Fitting an antibody to a surface of hydrocarbon and charge

A site that places hydrophobic side chains beside carboxylates poses a chemical problem: a binder must cover the former without stranding the latter away from water and polar partners. The target here, a DUF6794 domain-containing protein from Methylococcaceae, offered such a surface, mostly on helices. The binder was an antibody Fv. All structures and binding effects below came from computation rather than experiment.

Target sequence: MAGAVEMLLSLLSVEEKFEIAVMPKDKLFDLHFGLGLAIRNAFRLNEPGSKLLASCGTSHPDDASWVIISALWRALPTWEP

Starting design: VH: EVQLQQSGAELVKAGASVKLSCPASGLTFIIDIAHWVKQRPEQGLEWIGRILLVLGLIKFDPKFQGKATITADTSSNTAYLQLSSLTSEDTAVYYCARRYSPNLEYWGQGTTLTVSS VL: DIQMTQSSSSFSVSLGDRVTITCKATEDVLNNVAWYQQKPGSAPRLLISGASTLATGVPSRFSGSGSGKDYTLSITSLQTEDVATYYCQQTLISPYTFGGGTKLEIK

Folding the sequences together gives this model.
């Protein structure tokens, strides 16, 4: 799971990371069909025996992509104005 | 391989609006960032704005506030640029670029917009 | 806003030359610089990202360097297909401004 989050972080600029970090938490749930689907496909979470799926603590790819999105959001820098 | 097939050339009257499209076909990526770039005849490149397609996060140059609107439709993998209240200064080629990683970026062929009085 | 200045608008060059194109930012851009090649009638093509990282599929005769406010694009052993206009862009913070461009022309 941490490796997937590190890969996602490597694809984003500093400004893009900040934009995600300040998103309201309820907006993160809306990402299921967009970013969540892209994560499930790119990391092959629907394939049998996925170690990433197991490391997310679930057997369901939809739940795993949400765990990864949530972990990404929490891993982003928090800084005070 | 990714293909960006921007919408075709437009001839529109001053005062009207136009919506340019940038559909992508081929491979899909977790991160997909659509940038819009203006180039007036025999001039340099001017950054308009961008959208992170699956996140819906938009930034644009304040110079285009009230002129440009950037949107996307993730189900069709298409980014859009809408330009309003067209003037002759909007006559240009409009490029779409899709960035998938820091060193992987594809450009469309450009859409030529001609604004007539 | 950060401005990017390419001091030379054009160079006259010969095939086989080493060519260096410079770009100066008004602020430190922390190596967030991209370089593009554009041939007449065509879209720009990404050459370099992050000041020095070669984009996918770009020939190794292209290289980028610099830090702070000062960045360069170098072309070793200039080829016919390298005759184009070259733009820098800062990619640190929006608006992601371009330099004015540097056109290479054969002598």
């Amino acid at each position: 799971m941490a490796g997937a989050v590190e890969m996602l972080l490597s694809l984003l600029s500093v400004e893009e990371k900040f934009e995600i970090a300040v998103m309201p938490k309820d907006k993160l749930f809306d990402l299921h069909f967009g970013l969540g689907l892209a994560i499930r496909n790119a990391f092959r979470l629907n394939e049998p025996g996925s170690k990433l799926l197991a490391s997310c603590g679930t057997s369901h790819p939809d739940d795993a992509s949400w765990v990864i999105i949530s972990a990404l959001w929490r891993a982003l820098p928090t800084w005070e104005p | 391989e990714v293909q960006l097939q921007q919408s075709g050339a437009e001839l529109v009257k001053a005062g009207a609006s136009v919506k340019l499209s940038c559909p992508a076909s081929g491979l899909t990526f977790i991160i997909d960032i659509a940038h819009w770039v203006k180039q007036r005849p025999e001039q340099g490149l001017e950054w308009i704005g961008r959208i992170l397609l699956v996140l819906g996060l938009i930034k644009f140059d304040p110079k285009f506030q009230g002129k440009a609107t950037i949107t996307a439709d993730t189900s069709s993998n298409t980014a859009y640029l809408q330009l309003s209240s067209l003037t002759s200064e909007d006559t240009a080629v409009y490029y779409c670029a899709r960035r998938y990683s820091p060193n992987l970026e594809y450009w469309g062929q450009g859409t030529t917009l001609t604004v007539s009085s | 806003d950060i401005q990017m200045t390419q001091s030379s608008s054009s160079f006259s060059v010969s095939l086989g030359d080493r060519v260096t194109i410079t770009c100066k930012a008004t602020e430190d851009v922390l190596n967030n610089v991209a370089w593009y090649q554009q041939k007449p009638g065509s879209a720009p093509r990404l050459l370099i990202s992050g000041a020095s990282t070669l984009a996918t599929g770009v020939p190794s005769r292209f290289s980028g360097s610099g830090s702070g406010k000062d960045y360069t694009l170098s072309i070793t052993s200039l080829q016919t297909e390298d005759v184009a206009t070259y733009y820098c862009q800062q990619t640190l913070i929006s608006p992601y401004t371009f330099g004015g461009g540097t056109k290479l022309e054969i002598k």

Heavy- and light-chain residues carry the prefixes H: and L:, numbered sequentially along each chain; target residues have no prefix. Initially, aliphatic residues of CDR-H1 and CDR-H2 covered the hydrophobic surface, while H:Arg50, H:Arg99 and CDR-L3 met the glutamates. Each design was made from, and compared with, the best so far, called the working design.

Binding after the first edit, H:isoleucine 33 to valine, was predicted to be much stronger. Both residues only grazed Glu16, although L:Leu92 gained contact with Val14. Removing a methylene may have let the Fv settle more closely, but the local contacts did not explain so large a gain. Valine entered the working design.

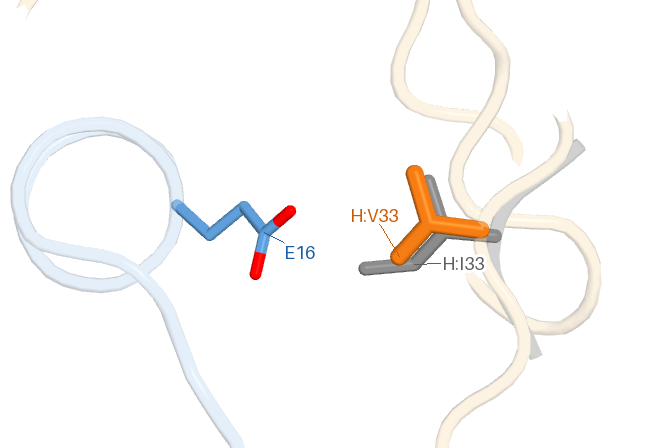
H:isoleucine 33 to valine beside Glu16, with the old side chain gray, the new one orange and target residues blue. Throughout, dashed lines are the polar contacts of just the one model drawn; a bond that most other predictions lack is treated as absent in the text.

When H:valine 33 to tyrosine was applied, predicted binding went down sharply. Tyrosine lay against Ser13 and Glu16 and hydrogen-bonded to both. However, H:Arg50 switched its salt bridge from Glu19 to Glu16, H:Lys59 rearranged, and H:Val54 left Gly34. The ring's bulk probably displaced its neighbors at a cost that new hydrogen bonds could not repay. Valine stayed.

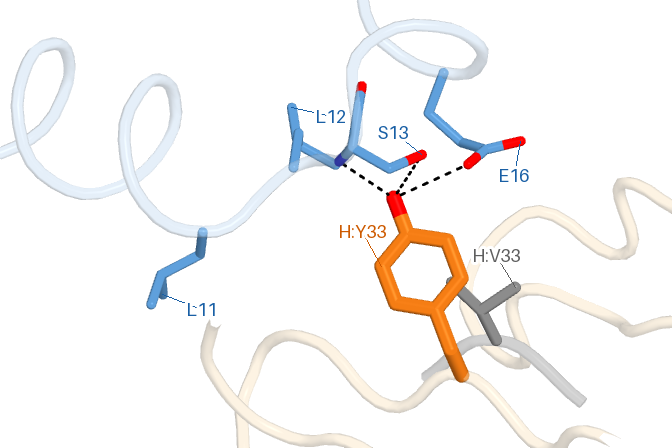
H:valine 33 to tyrosine, with Leu11, Leu12, Ser13 and Glu16.

Per the model, L:asparagine 32 to glutamate probably left affinity about unchanged. Glutamate rested against Val14, which asparagine had only brushed, but a hydrocarbon side chain offers a carboxylate no partner. The edit was not kept.

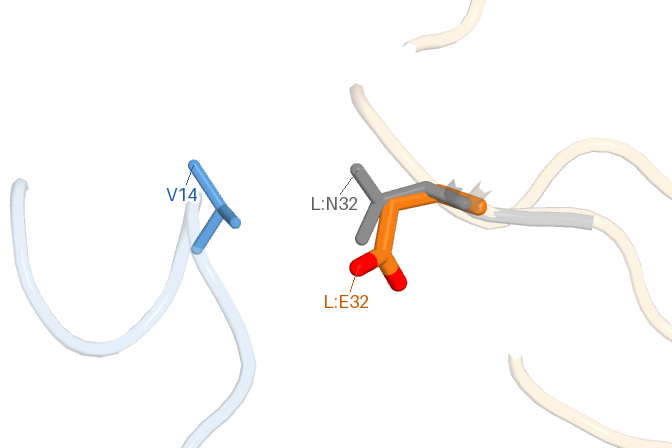
L:asparagine 32 to glutamate beside Val14.

Binding after H:leucine 57 to methionine was computed to be about the same. Leucine lay against Glu19, and the longer methionine also reached Ile20 and Met23. The cost of ordering a flexible chain may have offset the added contact, and leucine remained.

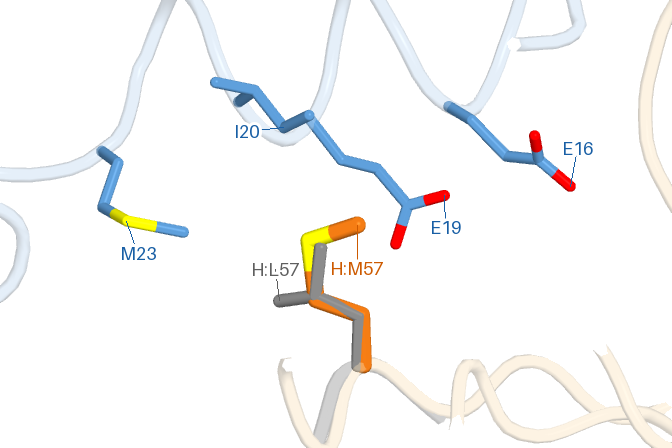
H:leucine 57 to methionine, with Glu19, Ile20 and Met23.

With L:isoleucine 93 to threonine, predicted binding stayed essentially flat. Threonine hydrogen-bonded to Glu15, which isoleucine had hardly touched, but H:Lys59 lost a salt bridge to that same glutamate. One polar partner had apparently replaced another, and the edit was dropped.

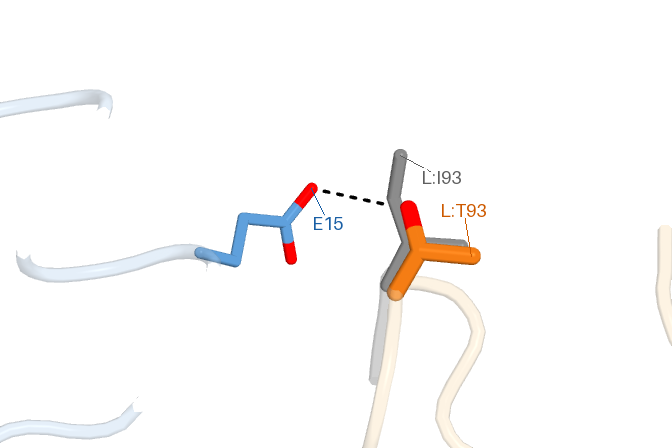
L:isoleucine 93 to threonine beside Glu15.

The model indicated that H:leucine 55 to isoleucine probably boosted affinity. Both isomers nestled against Ile20 and Leu35, so the contacts did not explain the gain. Branching nearer the backbone may have suited the shape of this hydrophobic patch. Isoleucine was carried forward.

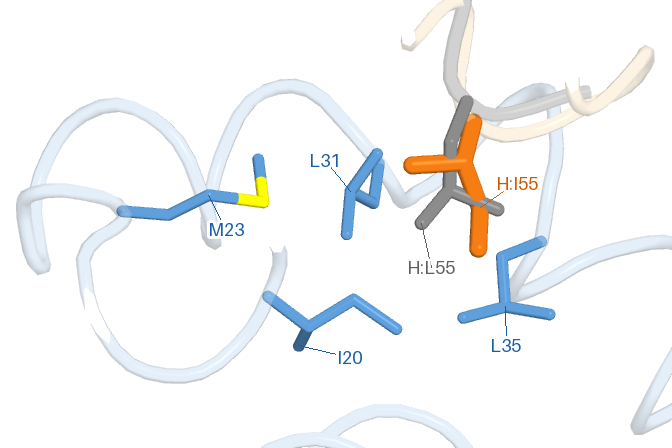
H:leucine 55 to isoleucine, with Ile20, Leu31 and Leu35.

Binding after three joint edits, H:leucine 52 to aspartate, H:isoleucine 55 to leucine and L:isoleucine 93 to tyrosine, was predicted to be much weaker. The complex could not be modelled reliably, so the new contacts were unknown. H:Leu52 had rested on Glu16, making repulsion from aspartate a plausible cause, though no edit could be blamed alone. All three were discarded.

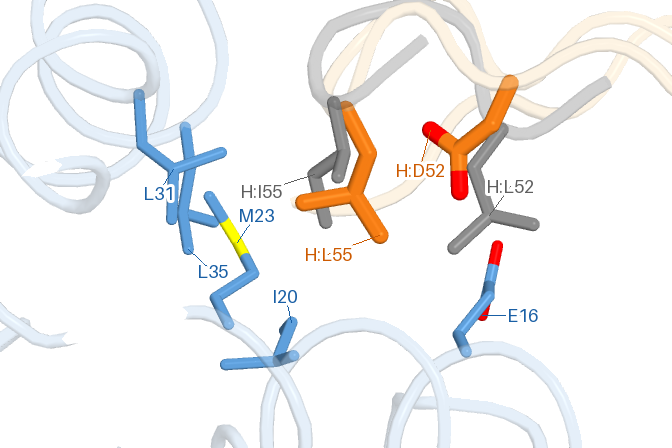
H:leucine 52 to aspartate and H:isoleucine 55 to leucine, with Glu16, Ile20 and Leu35.

When L:leucine 92 to phenylalanine was applied, computed binding stayed about level. Either side chain lay against Val14, and the larger ring found no further partner. Leucine was retained.

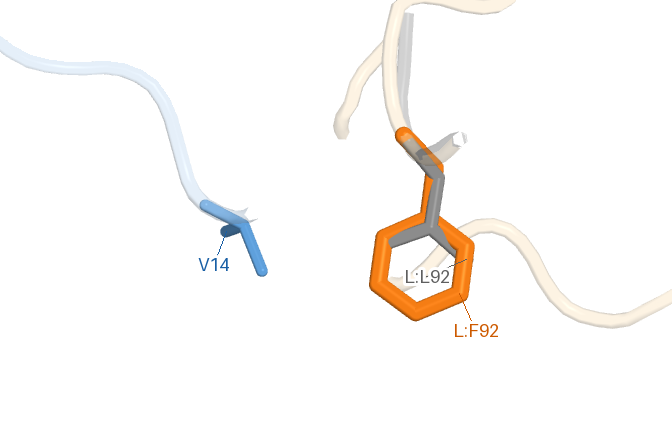
L:leucine 92 to phenylalanine beside Val14.

Per the model, H:valine 33 to alanine probably lowered affinity greatly. Alanine still skimmed Glu16, but H:Ile31 lost Leu11, H:Ile55 lost Leu35, and H:Arg50 gained a salt bridge to Glu16. With isoleucine and tyrosine also inferior, position 33 seemed to be a spacer whose size set the placement of nearby residues. Valine stayed.

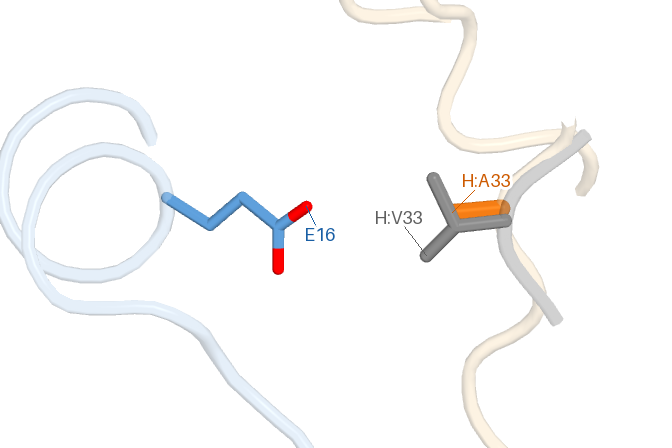
H:valine 33 to alanine beside Glu16.

Binding after H:proline 102 to valine was predicted to be weaker. Proline lightly touched Ser10 and Leu11, and valine just as lightly touched Ser10 and Leu12. Such faint contacts explained little, but the proline ring may have helped hold CDR-H3 in shape. Proline was kept.

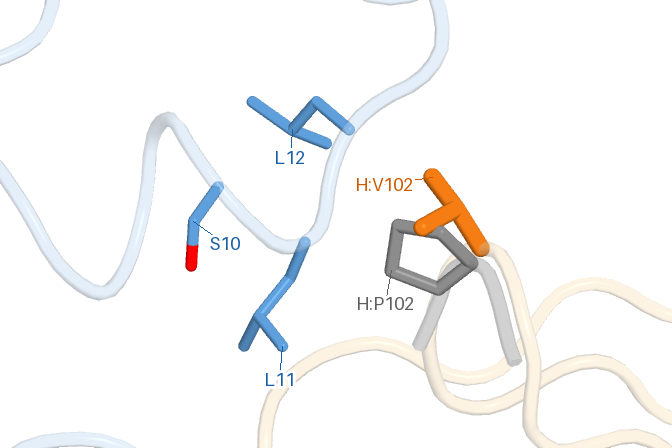
H:proline 102 to valine, with Ser10, Leu11 and Leu12.

With H:leucine 57 to valine, predicted binding went up. Valine still lay against Glu19, while H:Val54 gained a backbone-to-backbone hydrogen bond with Leu35 and H:Ile55 moved from Leu35 to Leu31. Since the longer methionine had brought no benefit, the shorter branch probably helped by letting CDR-H2 reseat. Valine joined the working design.

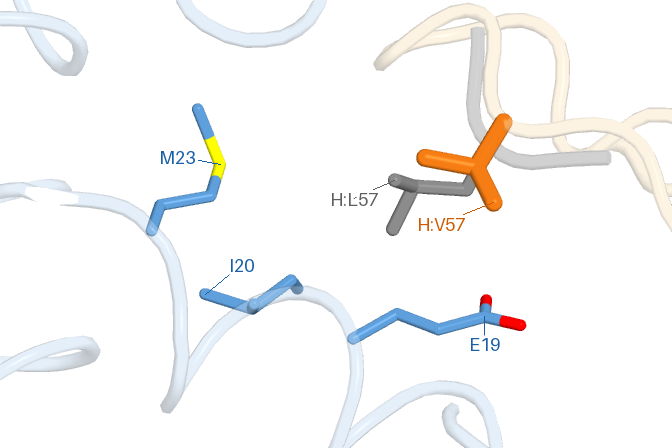
H:leucine 57 to valine, with Glu19, Ile20 and Met23.

According to the model, H:arginine 50 to aspartate probably cut affinity severely. Arginine had formed a salt bridge with Glu19, whereas the aspartate design gave no trustworthy bound arrangement. Reversing the charge beside clustered glutamates presumably turned attraction into repulsion. Arginine remained.

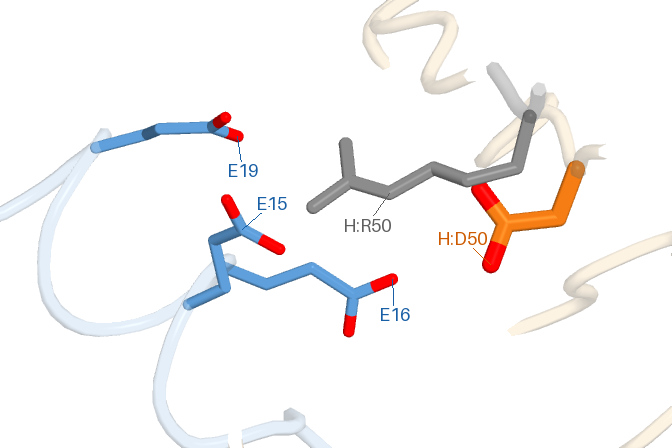
H:arginine 50 to aspartate, with Glu15, Glu16 and Glu19.

Binding after L:leucine 92 to phenylalanine, now tried with H:Val57 present, was again predicted to be about the same. Both residues met Val14, which apparently gained nothing from an aromatic partner. The working design was unchanged.

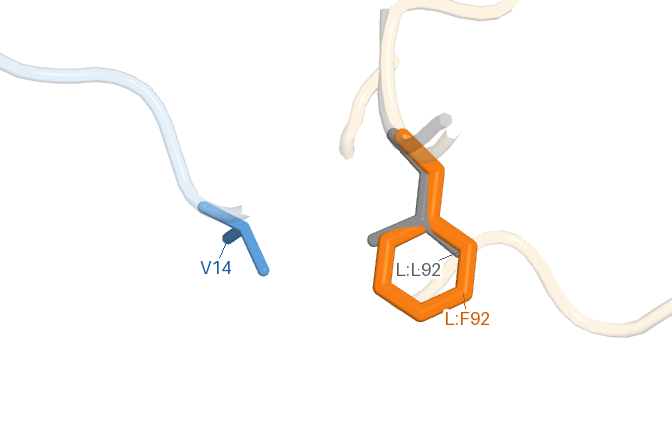
L:leucine 92 to phenylalanine against Val14.

When H:arginine 99 to lysine, L:asparagine 32 to aspartate and L:tyrosine 96 to arginine were applied together, computed binding went down. H:Arg99 had hydrogen-bonded to the Leu11 backbone and formed a salt bridge with Glu16; lysine held no lasting contact. L:Arg96 replaced tyrosine's hydrogen bond to Glu15 with a salt bridge, and L:Asp32, like asparagine, only brushed Val14. Losing the forked guanidinium at H:99 may have outweighed the new ion pair, but the effects were not separated. None was kept.

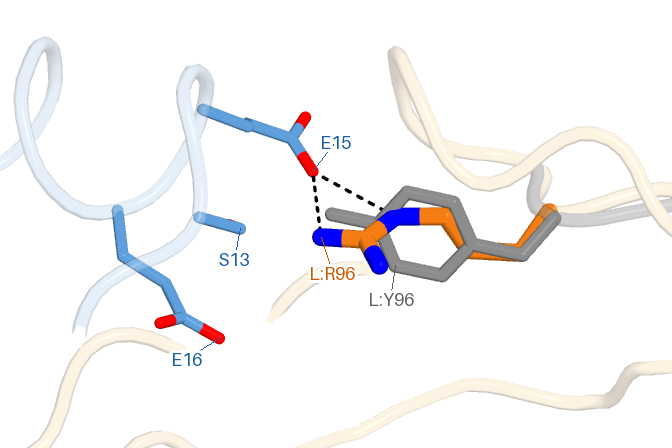
L:tyrosine 96 to arginine, with Ser13, Glu15 and Glu16.

Per the model, H:arginine 99 to threonine probably lowered affinity by a wide margin. The short, neutral threonine maintained neither link to Leu11 nor to Glu16. H:Tyr100 moved onto Leu11 and H:Pro102 shifted from Leu11 to Ser13, evidently without compensating. Since lysine had also lost these links, arginine's reach and hydrogen-bond geometry seemed to matter beyond its charge. It was retained.

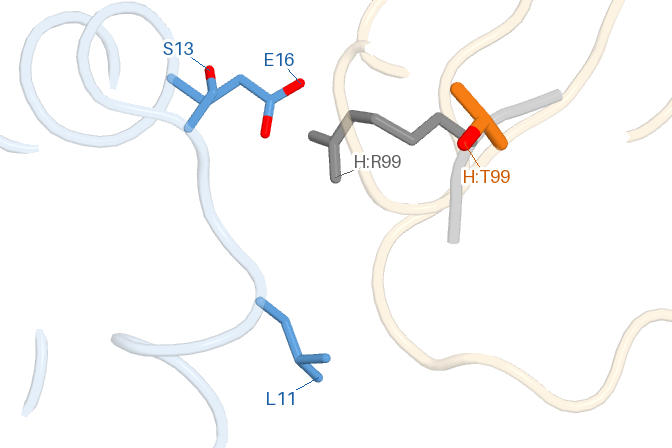
H:arginine 99 to threonine, with Leu11, Ser13 and Glu16.

Binding after H:isoleucine 31 to leucine was predicted to be much weaker. Leucine kept isoleucine's contacts with Leu11 and Leu12 and added Leu8, so the contacts did not account for the loss. Branching near the backbone may have supported the fit of CDR-H1. Isoleucine stayed.

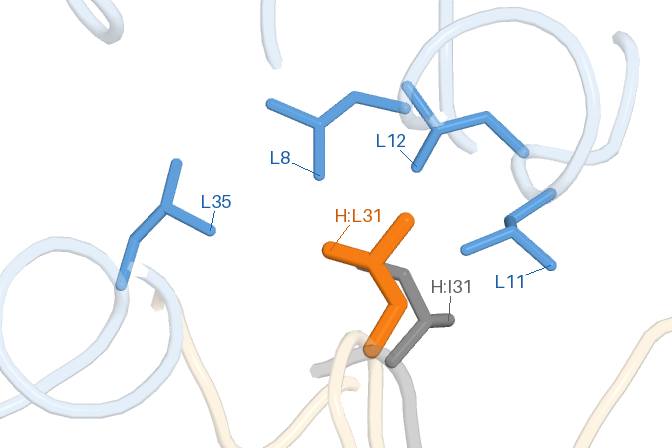
H:isoleucine 31 to leucine, with Leu8, Leu11 and Leu12.

With H:isoleucine 30 to leucine, H:leucine 52 to phenylalanine and H:valine 54 to glycine applied together, predicted binding went up. H:Leu30 kept Leu8, Ala42 and Phe43 and added Met7, Leu11 and Ile39. H:Phe52 extended from Glu16 to Leu12 and Ile20. H:Gly54 gave up valine's packing against Gly34 and Leu35 but preserved the backbone hydrogen bond, while H:Thr28 gained Asn41 and Ala42. Broader hydrophobic burial was a likely cause, although no edit could be credited alone. All three were kept.

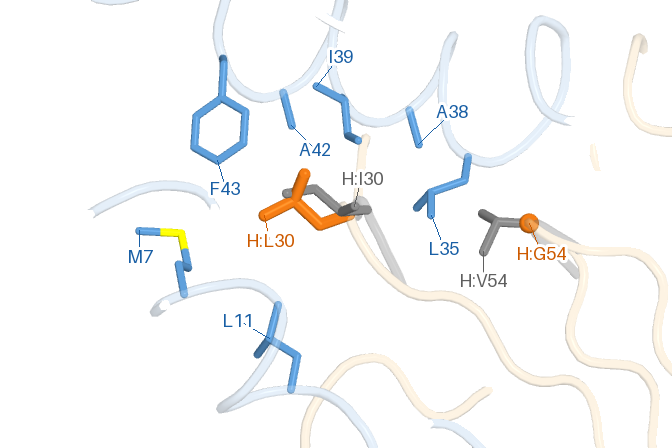
H:isoleucine 30 to leucine and H:valine 54 to glycine, with Met7, Leu11, Leu35, Ile39 and Phe43.

This design was the best overall, with a confidently modelled interface and much stronger predicted binding than the start. Its changes were H:Leu30, H:Val33, H:Phe52, H:Gly54, H:Ile55 and H:Val57.

Final design: VH: EVQLQQSGAELVKAGASVKLSCPASGLTFLIDVAHWVKQRPEQGLEWIGRIFLGIGVIKFDPKFQGKATITADTSSNTAYLQLSSLTSEDTAVYYCARRYSPNLEYWGQGTTLTVSS VL: DIQMTQSSSSFSVSLGDRVTITCKATEDVLNNVAWYQQKPGSAPRLLISGASTLATGVPSRFSGSGSGKDYTLSITSLQTEDVATYYCQQTLISPYTFGGGTKLEIK

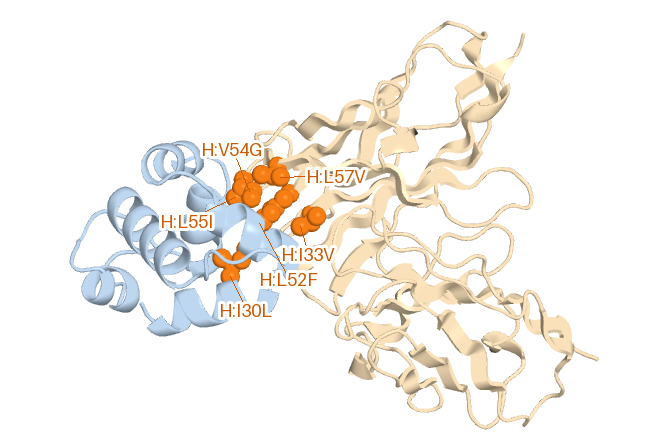
The whole final complex, with the target pale blue, the binder pale orange and side chains differing from the start as orange spheres.

For the hydrophobic surface, the predictions favored carefully shaped nonpolar side chains: isoleucine at H:31 against Leu11 and Leu12, and at H:55 against Ile20 and Leu31. Leucine at H:30 and phenylalanine at H:52 were favored as a set with glycine at H:54. Compact valine suited H:33 and H:57, and proline suited H:102.

For the glutamates, the predictions favored arginine at H:50 facing Glu19 and at H:99 linking Glu16 to the Leu11 backbone. L:Ser94 and L:Tyr96 supplied hydrogen bonds to Glu15, while the edits tested alone at L:32, L:92 and L:93 made little difference. The changes to avoid were acidic residues facing the glutamates, loss of either arginine, a larger or smaller residue at H:33, and added contact that displaced the surrounding interface.